This is a design run for a 72-residue minibinder against a response regulatory domain-containing protein from Actinomycetota.

The target: MGAMSDVVKHESGDVSVRKARILLYSDDRNVREKVRFAVGPTTHGQPIEWTETATHAAVTERLDNGTFDLVILDGEAAKVGGMAVARQMKHELYACPPILLLVGRPGDAWLATWSEADAAVSHPLDPFVVRDAVDSFFAPATA

The starting binder, which is the first baseline: GKHLFRVTQVGDKYYLFEIGGDPRIALELDKNNILRIYRPGQKPKQRKISDELKKKIAEKEEKGEPIILDID

Predicted complex (target, then binder):
């Protein structure tokens, strides 16, 4: 019965960059495109994996089958607006991800608070404002 | 007084958002017929509504039509 040599496996050889997983909900593809272009492919250098949804049913399915670092909800989405979705998520999910709400006007800021969204940006979407809001949910990779 | 609301169902609740107000009023109707009324800067108020009113809210939501409610 020979003893195997003591071999310590190297735990690090390839480092995979973990992607920021962002769920984006709007029934309007132009809104989804504007958000993605404003933010771009990275946040603080971290690659983003986008999941786009056009219906509330799709939002529910994705949340049931995956995890996300940020959920962006269009408060102006037809049929099921993002304010009600945000409130339902915050009240029903055990570990609700952070929520960025796109509101229709500045006077709707109180509804973003009522919905318990973690941040809000007003339509029409200013790309610098959108990018800054998204970046605020992620820590810079380097100080 | 009377206010106009857009109705959305999410799960077992109905959410109603005022059309036209600034700030807008928000309503939440739960499965037990408790209607909660939210205005900025005020404590929420609530009242129990009839099954008849609940049915009207559900019908308006299904048709995508607004509803007029007296919430005072």
């Amino acid at each position: 019965m020979g003893a195997m040599s003591d071999v310590v496996k190297h735990e690090s050889g390839d480092v995979s960059v973990r992607k920021a997983r962002i769920l984006l909900y709007s029934d309007d593809r132009n809104v989804r495109e504007k958000v993605r272009f404003a933010v771009g492919p990275t946040t603080h250098g971290q690659p983003i994996e986008w999941t786009e949804t056009a219906t509330h049913a799709a939002v529910t399915e994705r949340l049931d089958n995956g995890t996300f670092d940020l959920v962006i909800l269009d408060g102006e989405a037809a049929k099921v607006g993002g304010m009600a979705v945000a409130r339902q998520m915050k009240h029903e999910l055990y570990a609700c991800p952070p929520i960025l709400l796109l509101v229709g006007r500045p006077g709707d800021a109180w509804l973003a608070t009522w919905s318990e969204a973690d941040a809000a940006v007003s339509h029409p979407l200013d790309p610098f404002v959108v990018r800054d809001a998204v970046d605020s949910f992620f820590a810079p990779a380097t100080a | 007084g009377k206010h106009l609301f857009r109705v959305t169902q999410v799960g077992d609740k109905y959410y109603l958002f005022e059309i036209g107000g600034d700030p807008r009023i928000a309503l939440e109707l739960d499965k037990n017929n408790i209607l909660r009324i939210y205005r900025p800067g005020q404590k929420p108020k609530q009242r129990k509504i009839s099954d008849e009113l609940k049915k009207k809210i559900a019908e308006k939501e299904e048709k995508g039509e607004p509803i007029i409610l007296d919430i005072d």

Every structure and every ranking below comes from computation on the modelled interface; none of it has been measured in an experiment.

## F17Y + R39K

What happens when a buried-looking ring gains a hydroxyl while a nearby loop residue swaps one positive charge for another? The binder's F17, on its second strand, packs against the target's M83, A84, L111 and W114. R39, in a loop, only grazes the target's W110. This candidate makes them tyrosine and lysine.

It ranks far worse, and the baseline stays as it was. The model finds no placement it can trust, so there are no new contacts to read. The tyrosine's polar hydroxyl may sit poorly among such greasy target residues, though the pair was tested together and neither replacement can be blamed alone.

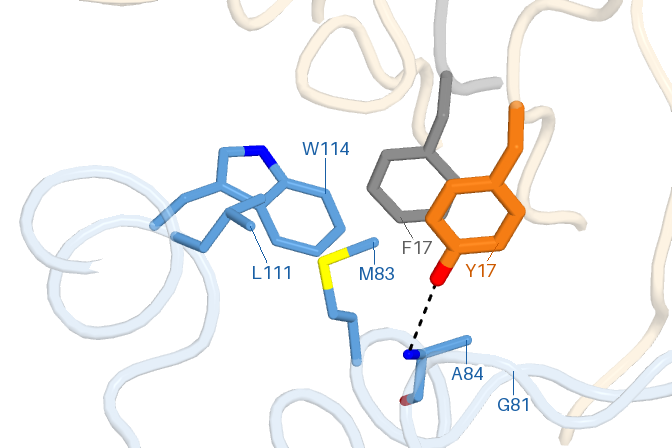
Close-up of F17Y, with the old side chain in gray, the new one in orange and target residues G81, M83, A84, L111 and W114 in blue. Throughout, dashed lines are the polar contacts of just the one model drawn; the text counts only contacts that most of the models share.

## K13S + I25K

Do residues at the fringe of the interface matter? On the binder's second strand, K13 lightly touches the target's Q88 and H91. I25, in a loop, has a similarly faint contact with the target's W110. Here K13 shrinks to serine and I25 becomes a charged lysine.

The candidate ranks far worse than the baseline, which is kept. Again the prediction yields no dependable complex. Contacts this slight don't explain so large a drop, and the two replacements can't be separated.

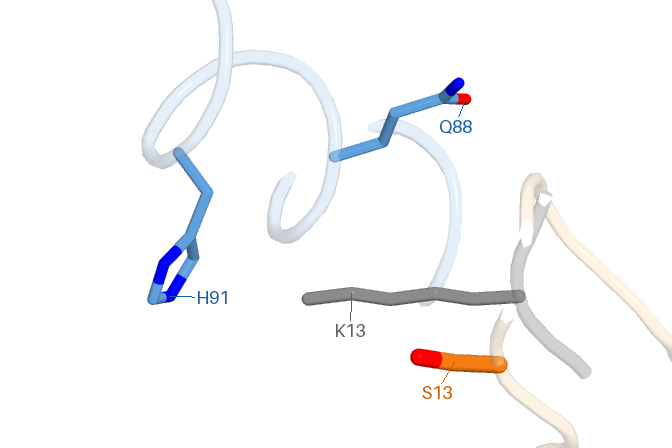
Close-up of K13S beside target residues Q88 and H91.

## E28N

Can a neutral side chain of similar size stand in for an acid? The binder's E28, on the third strand, forms a salt bridge with the target's R87. Asparagine is polar too, but carries no charge.

This candidate ranks far worse, and E28 remains in the baseline. The modelled complex loses its definition altogether. The likely reason is electrostatic: asparagine can't supply the negative charge that pairs with the target's arginine.

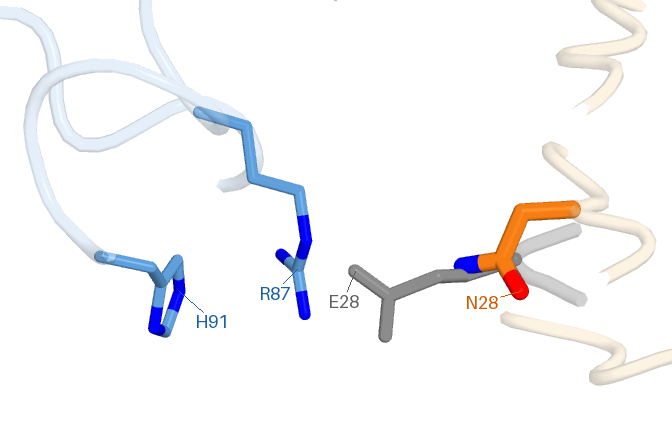
Close-up of E28N beside target residues R87 and H91.

## F17M + R24I

Could two plainly hydrophobic side chains serve on this face? F17 packs on the target's M83, A84, L111 and W114. R24, in a binder loop, makes a salt bridge with the target's D108, packs on L111 and has a backbone hydrogen bond to W110, although it also lies near the like-charged R105. Methionine replaces the first and isoleucine the second.

The result ranks far worse, so neither replacement is carried forward. No reliable pose emerges. Losing both an aromatic ring and a positive charge that pairs with D108 is a plausible cause, but this candidate can't say how the damage divides.

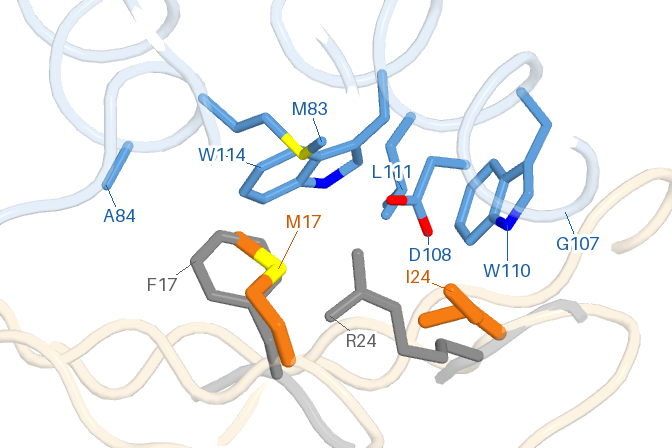
Close-up of F17M and R24I among target residues M83, A84, G107, D108, W110, L111 and W114.

## K13F

Would a large aromatic ring make more of the fringe position at 13? The baseline's K13 has only light contact with the target's Q88 and H91, and this candidate puts phenylalanine there by itself.

It ranks worse, though not drastically, and K13 stays. F13 still does no more than brush Q88, and the contact with H91 is gone; nearby, the binder's Y15 now packs on Q88. One reading is that a greasy ring gains little at an edge where its target neighbours are polar.

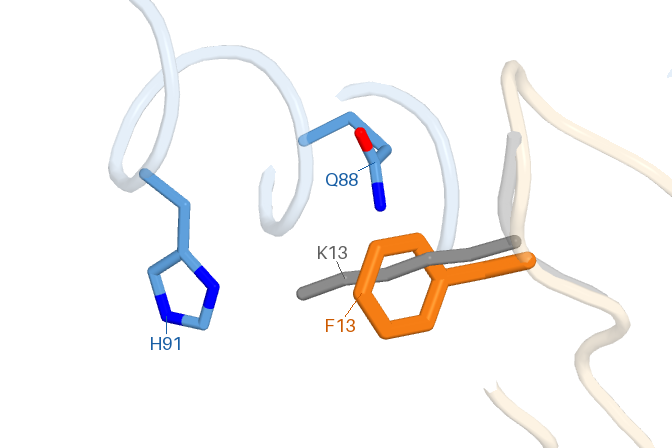
Close-up of K13F beside target residues Q88 and H91.

## V10F + G21P

Is there room for a bigger side chain on the first strand, and for a stiffer residue in a loop? The binder's V10 packs on the target's H56, A84 and Q88. G21 contributes a backbone hydrogen bond to the target's R105. The replacements are phenylalanine and proline.

The candidate ranks far worse, leaving the baseline unchanged, and the model can't settle on how the two proteins meet. Phenylalanine's bulk may be too much at position 10, but proline at 21 could be just as responsible.

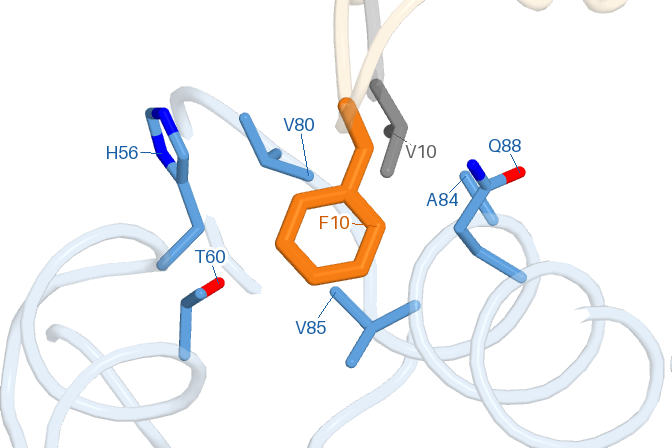
Close-up of V10F among target residues H56, T60, V80, A84, V85 and Q88.

## F17M

What does methionine do at position 17 without a second replacement beside it? The baseline's F17 has the same four target neighbours as before: M83, A84, L111 and W114. Methionine keeps the hydrophobic character but gives up the ring.

Alone, it still ranks far worse, and F17 is retained. The predicted interface again fails to resolve. Since methionine is greasy as well, the aromatic ring itself is probably part of what this patch favors.

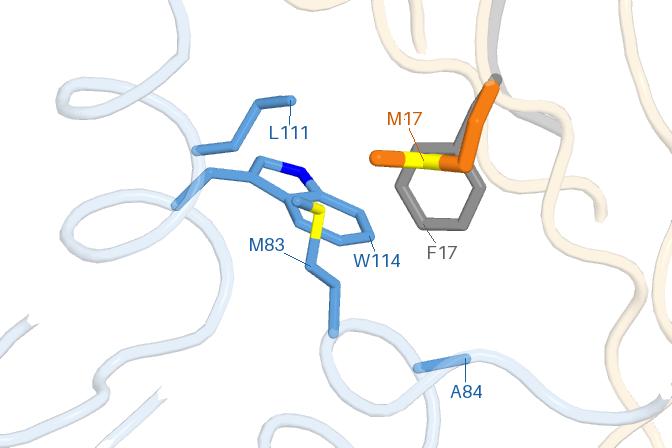
Close-up of F17M among target residues M83, A84, L111 and W114.

## T8E

How does a negative charge fare at the start of the interface? The binder's T8, on the first strand, uses its side chain to hydrogen-bond to the backbone of the target's K79, and it packs on V80. Glutamate is longer and acidic.

This candidate ranks far better and becomes the new baseline. E8 packs on both K79 and V80, and its side chain now hydrogen-bonds to the backbone of G81. Elsewhere, the binder's R6 gains a hydrogen bond to the backbone of the target's A77. An acid near the positively charged K79 is a sensible match, though the model shows packing there, not a salt bridge.

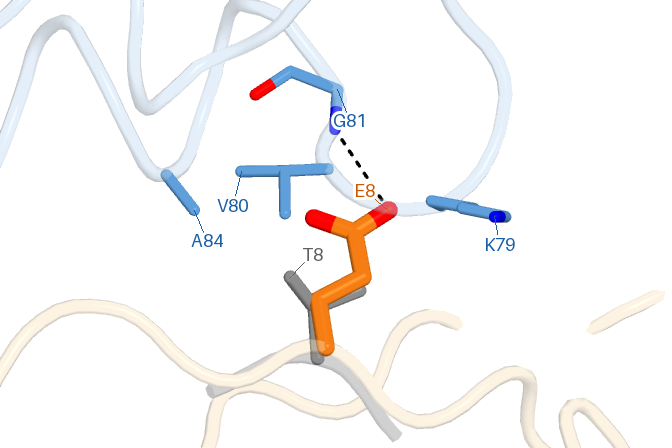
Close-up of T8E among target residues K79, V80, G81 and A84.

## E28W

Could a broad aromatic side chain replace the acid at position 28? With T8E now in place, the baseline still has E28 in its salt bridge with the target's R87. Tryptophan offers a large surface and no charge.

The candidate ranks far worse, so the baseline keeps E28. No trustworthy arrangement comes out of the modelling. As with asparagine, the missing negative charge opposite R87 is the simplest explanation.

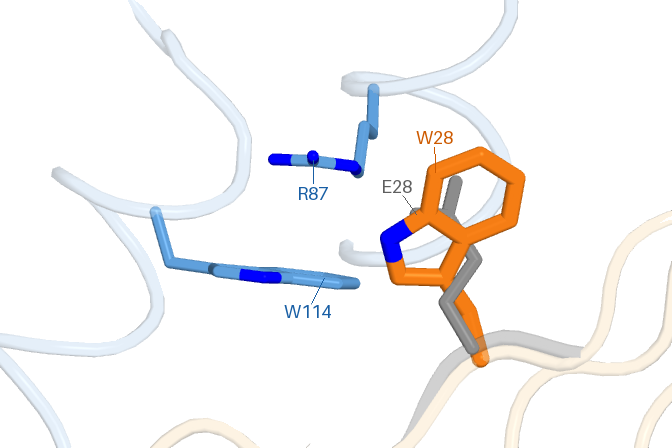
Close-up of E28W laid onto the earlier design's pose, beside target residues R87 and W114.

## V10A + D12E

What if the first strand carries less bulk while the loop after it reaches further? V10 packs on the target's H56, A84 and Q88, whereas D12 has no steady target contact. Alanine trims the first, and glutamate extends the second by one carbon.

This pair ranks better, and both replacements join the baseline. The contact list is mixed. A10 packs only on Q88, while E12 packs on the target's E92 and makes a backbone hydrogen bond to it, despite the two like charges. Y15 packs on Q88 but loses its hydrogen bond there. R6 no longer bonds to A77, and R24 loses a salt bridge with the target's E76. These trades don't clearly explain the gain, and the test doesn't show which replacement earns it.

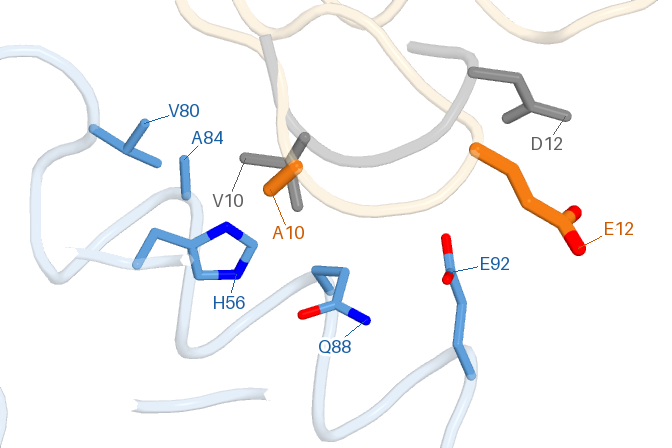
Close-up of V10A and D12E among target residues H56, V80, A84, Q88 and E92.

## A10V + R24L

Does putting valine back help, if the arginine at 24 becomes leucine at the same time? In the current baseline, A10 packs on the target's Q88. R24 has its salt bridge with D108, a backbone hydrogen bond to W110 and packing on L111.

The candidate ranks worse, and the baseline keeps A10 and R24. V10 recovers its packing on H56 and A84 as well as Q88. L24 holds on to W110 and L111 but can't pair with D108. Meanwhile, E12 loses its backbone bond to E92, and Y15 its packing on Q88. The lost charge pair is a reasonable suspect, but the valine changed too.

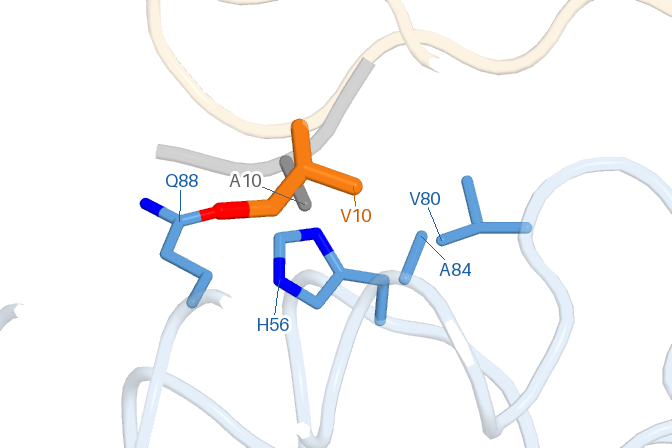
Close-up of A10V among target residues H56, V80, A84 and Q88.

## E28D

If the charge stays but the side chain shortens, does position 28 still work? The baseline's E28 bridges to the target's R87, and aspartate is the same acid with one carbon fewer.

The two rank about the same, so E28 is kept. D28 forms the salt bridge with R87 too, and the binder's G21 picks up a backbone hydrogen bond to the target's R105. It seems that the negative charge matters more here than the exact length.

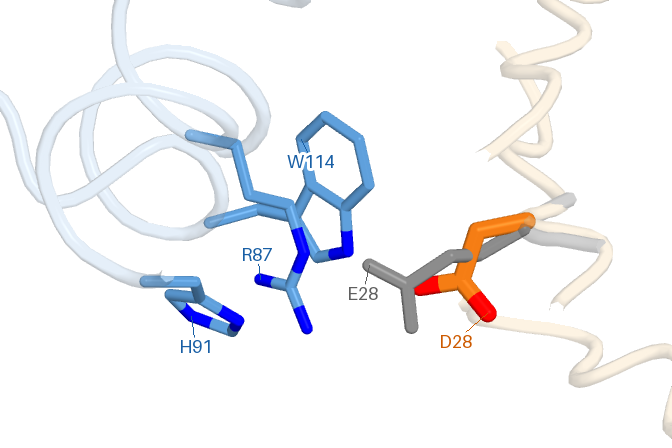
Close-up of E28D among target residues R87, H91 and W114.

## A26L

Would a larger greasy side chain fill more of the tryptophan surface? A26, on the binder's third strand, packs on the target's W110 and W114, and leucine could reach further.

It does reach further, yet the candidate ranks far worse, and A26 stays in the baseline. L26 touches L111 as well as both tryptophans. But F17 loses its packing on W114, Y15 its packing on Q88, and E12 its backbone bond to E92. Perhaps the extra bulk disturbs neighbours that were already well placed.

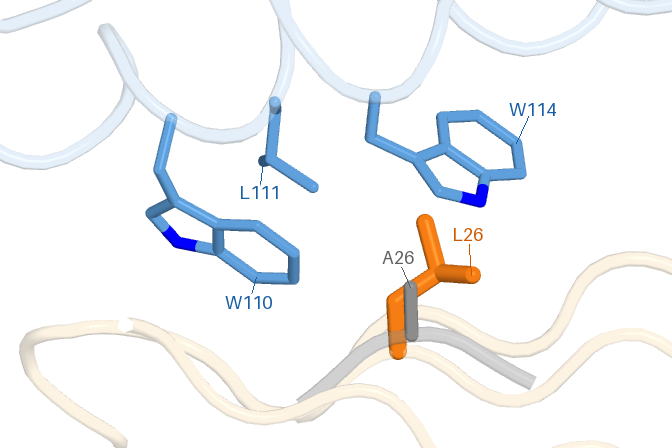
Close-up of A26L among target residues W110, L111 and W114.

## E8L

Is the glutamate at position 8 valuable for its reach or for its polar, charged end? The baseline's E8 packs on the target's K79 and V80, and hydrogen-bonds to the backbone of G81. Leucine is hydrophobic and can make no such bond.

The candidate ranks far worse, so E8 is retained, and the model offers no convincing complex. Losing the acid's charge and hydrogen bonding is the likely cost.

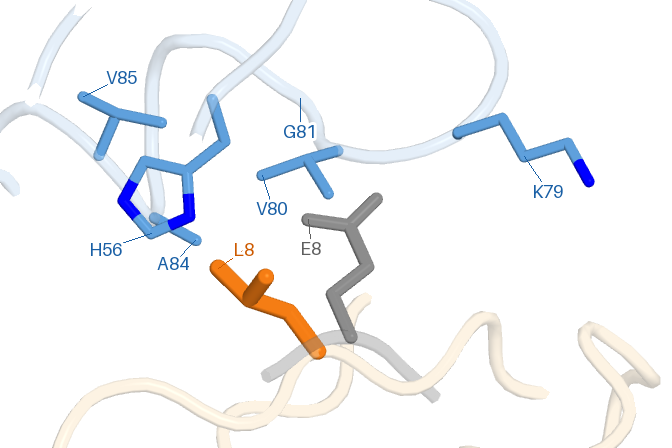
Close-up of E8L among target residues H56, K79, V80, G81, A84 and V85.

## E8K + R39Y

And what if the charge at position 8 is reversed? E8 has the same contacts with K79, V80 and G81, and R39 merely skims the target's W110. Lysine goes in at 8 and tyrosine at 39.

This ranks far worse, leaving the baseline as it stands. The predicted complex has no clear form. A lysine facing the target's K79 would place like charges together, which fits the result, although R39Y may contribute.

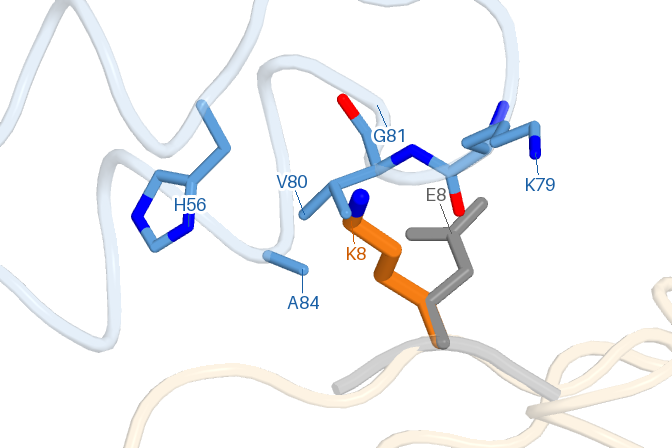
Close-up of E8K laid onto the earlier design's pose, among target residues H56, K79, V80, G81 and A84.

## E12A

Does the side chain of E12 do anything useful? It packs on the target's E92 with a like charge close by, while the residue's backbone hydrogen-bonds to E92. Alanine removes nearly all of the side chain.

The ranking is essentially level, and the baseline keeps E12. A12 preserves the backbone hydrogen bond, which doesn't need the glutamate side chain. Any benefit from the packing may be offset by the nearness of two negative charges.

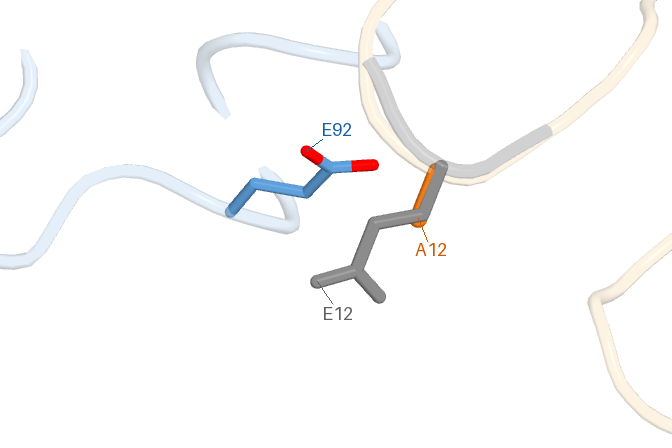
Close-up of E12A beside target residue E92.

## Y38K

Can a long, flexible, positive side chain take over from a tyrosine? Y38, on the binder's fourth strand, hydrogen-bonds to the target's R87 and packs on W110 and W114.

Lysine ranks far worse here, so Y38 remains, and the interface can't be modelled with confidence. Lysine lacks the aromatic ring and brings a positive charge towards R87, a poor match on both counts.

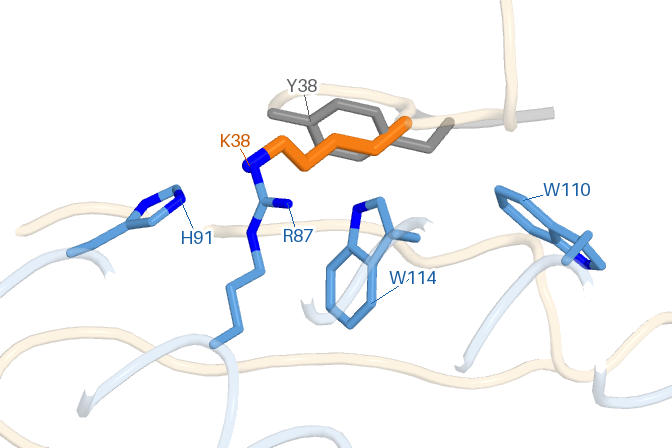
Close-up of Y38K laid onto the earlier design's pose, among target residues R87, H91, W110 and W114.

## R24Y + E28P

What if both charged partners on this side go at once? R24 pairs with the target's D108, packs on L111 and has a backbone bond to W110, while E28 pairs with R87. Tyrosine and proline take their places.

The candidate ranks far worse, and neither replacement is adopted. No firm pose is predicted. Both salt bridges depend on charges that the new residues lack, though the separate effects stay unknown.

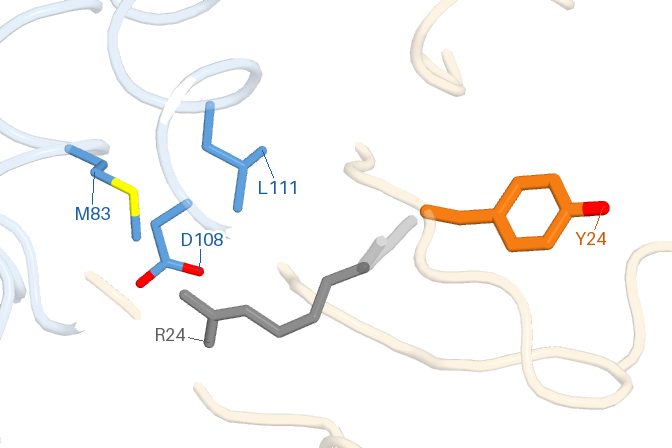
Close-up of R24Y laid onto the earlier design's pose, among target residues M83, D108 and L111.

## The final design

The best design overall carries T8E + V10A + D12E, and it ranks far better than the start: GKHLFRVEQAGEKYYLFEIGGDPRIALELDKNNILRIYRPGQKPKQRKISDELKKKIAEKEEKGEPIILDID

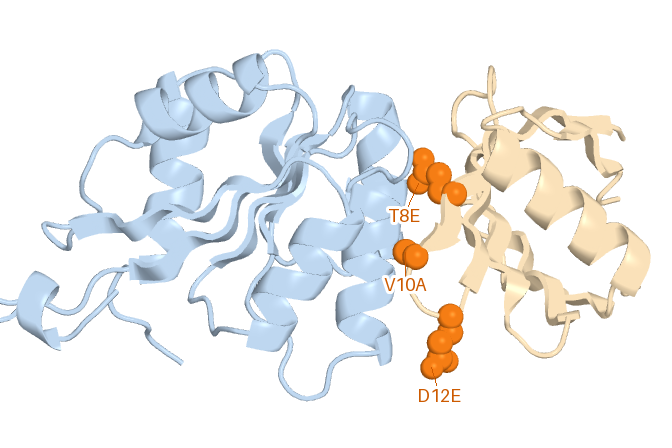
The whole final complex, with the target in pale blue, the binder in pale orange and the side chains that differ from the start as orange spheres.

## What this target wants from a binder

The predictions favor a greasy, aromatic centre ringed by well-matched charges. Position 17 should stay phenylalanine, facing the target's M83, A84, L111 and W114: methionine alone ranks far worse, and so does tyrosine, though only alongside another replacement. Y38 combines a ring for W110 and W114 with a hydrogen bond to R87, and lysine is no substitute. At 26, small is favored; leucine touches more of the target but ranks far worse.

Around that centre, position 28 needs an acid for R87. Glutamate and aspartate rank alike, while asparagine and tryptophan do not hold up. Position 8 also favors glutamate, near K79, V80 and G81; threonine is weaker in the ranking, leucine is poor, and lysine is poor in a paired test. Arginine at 24 looks worth keeping for D108, but every replacement there came with another, so its own weight is uncertain.

On the first strand, alanine at 10 belongs to the best design, yet it was never tested apart from other changes. The side chain at 12 appears to matter little, since alanine does as well as glutamate. At 13, a light-contact position, phenylalanine is a step down.

The things to avoid are uncharged residues opposite R87, a positive charge near K79 or R87, and added bulk beside the tryptophans. More contact is not automatically better: the alanine at 26 makes fewer contacts than leucine and still ranks far ahead.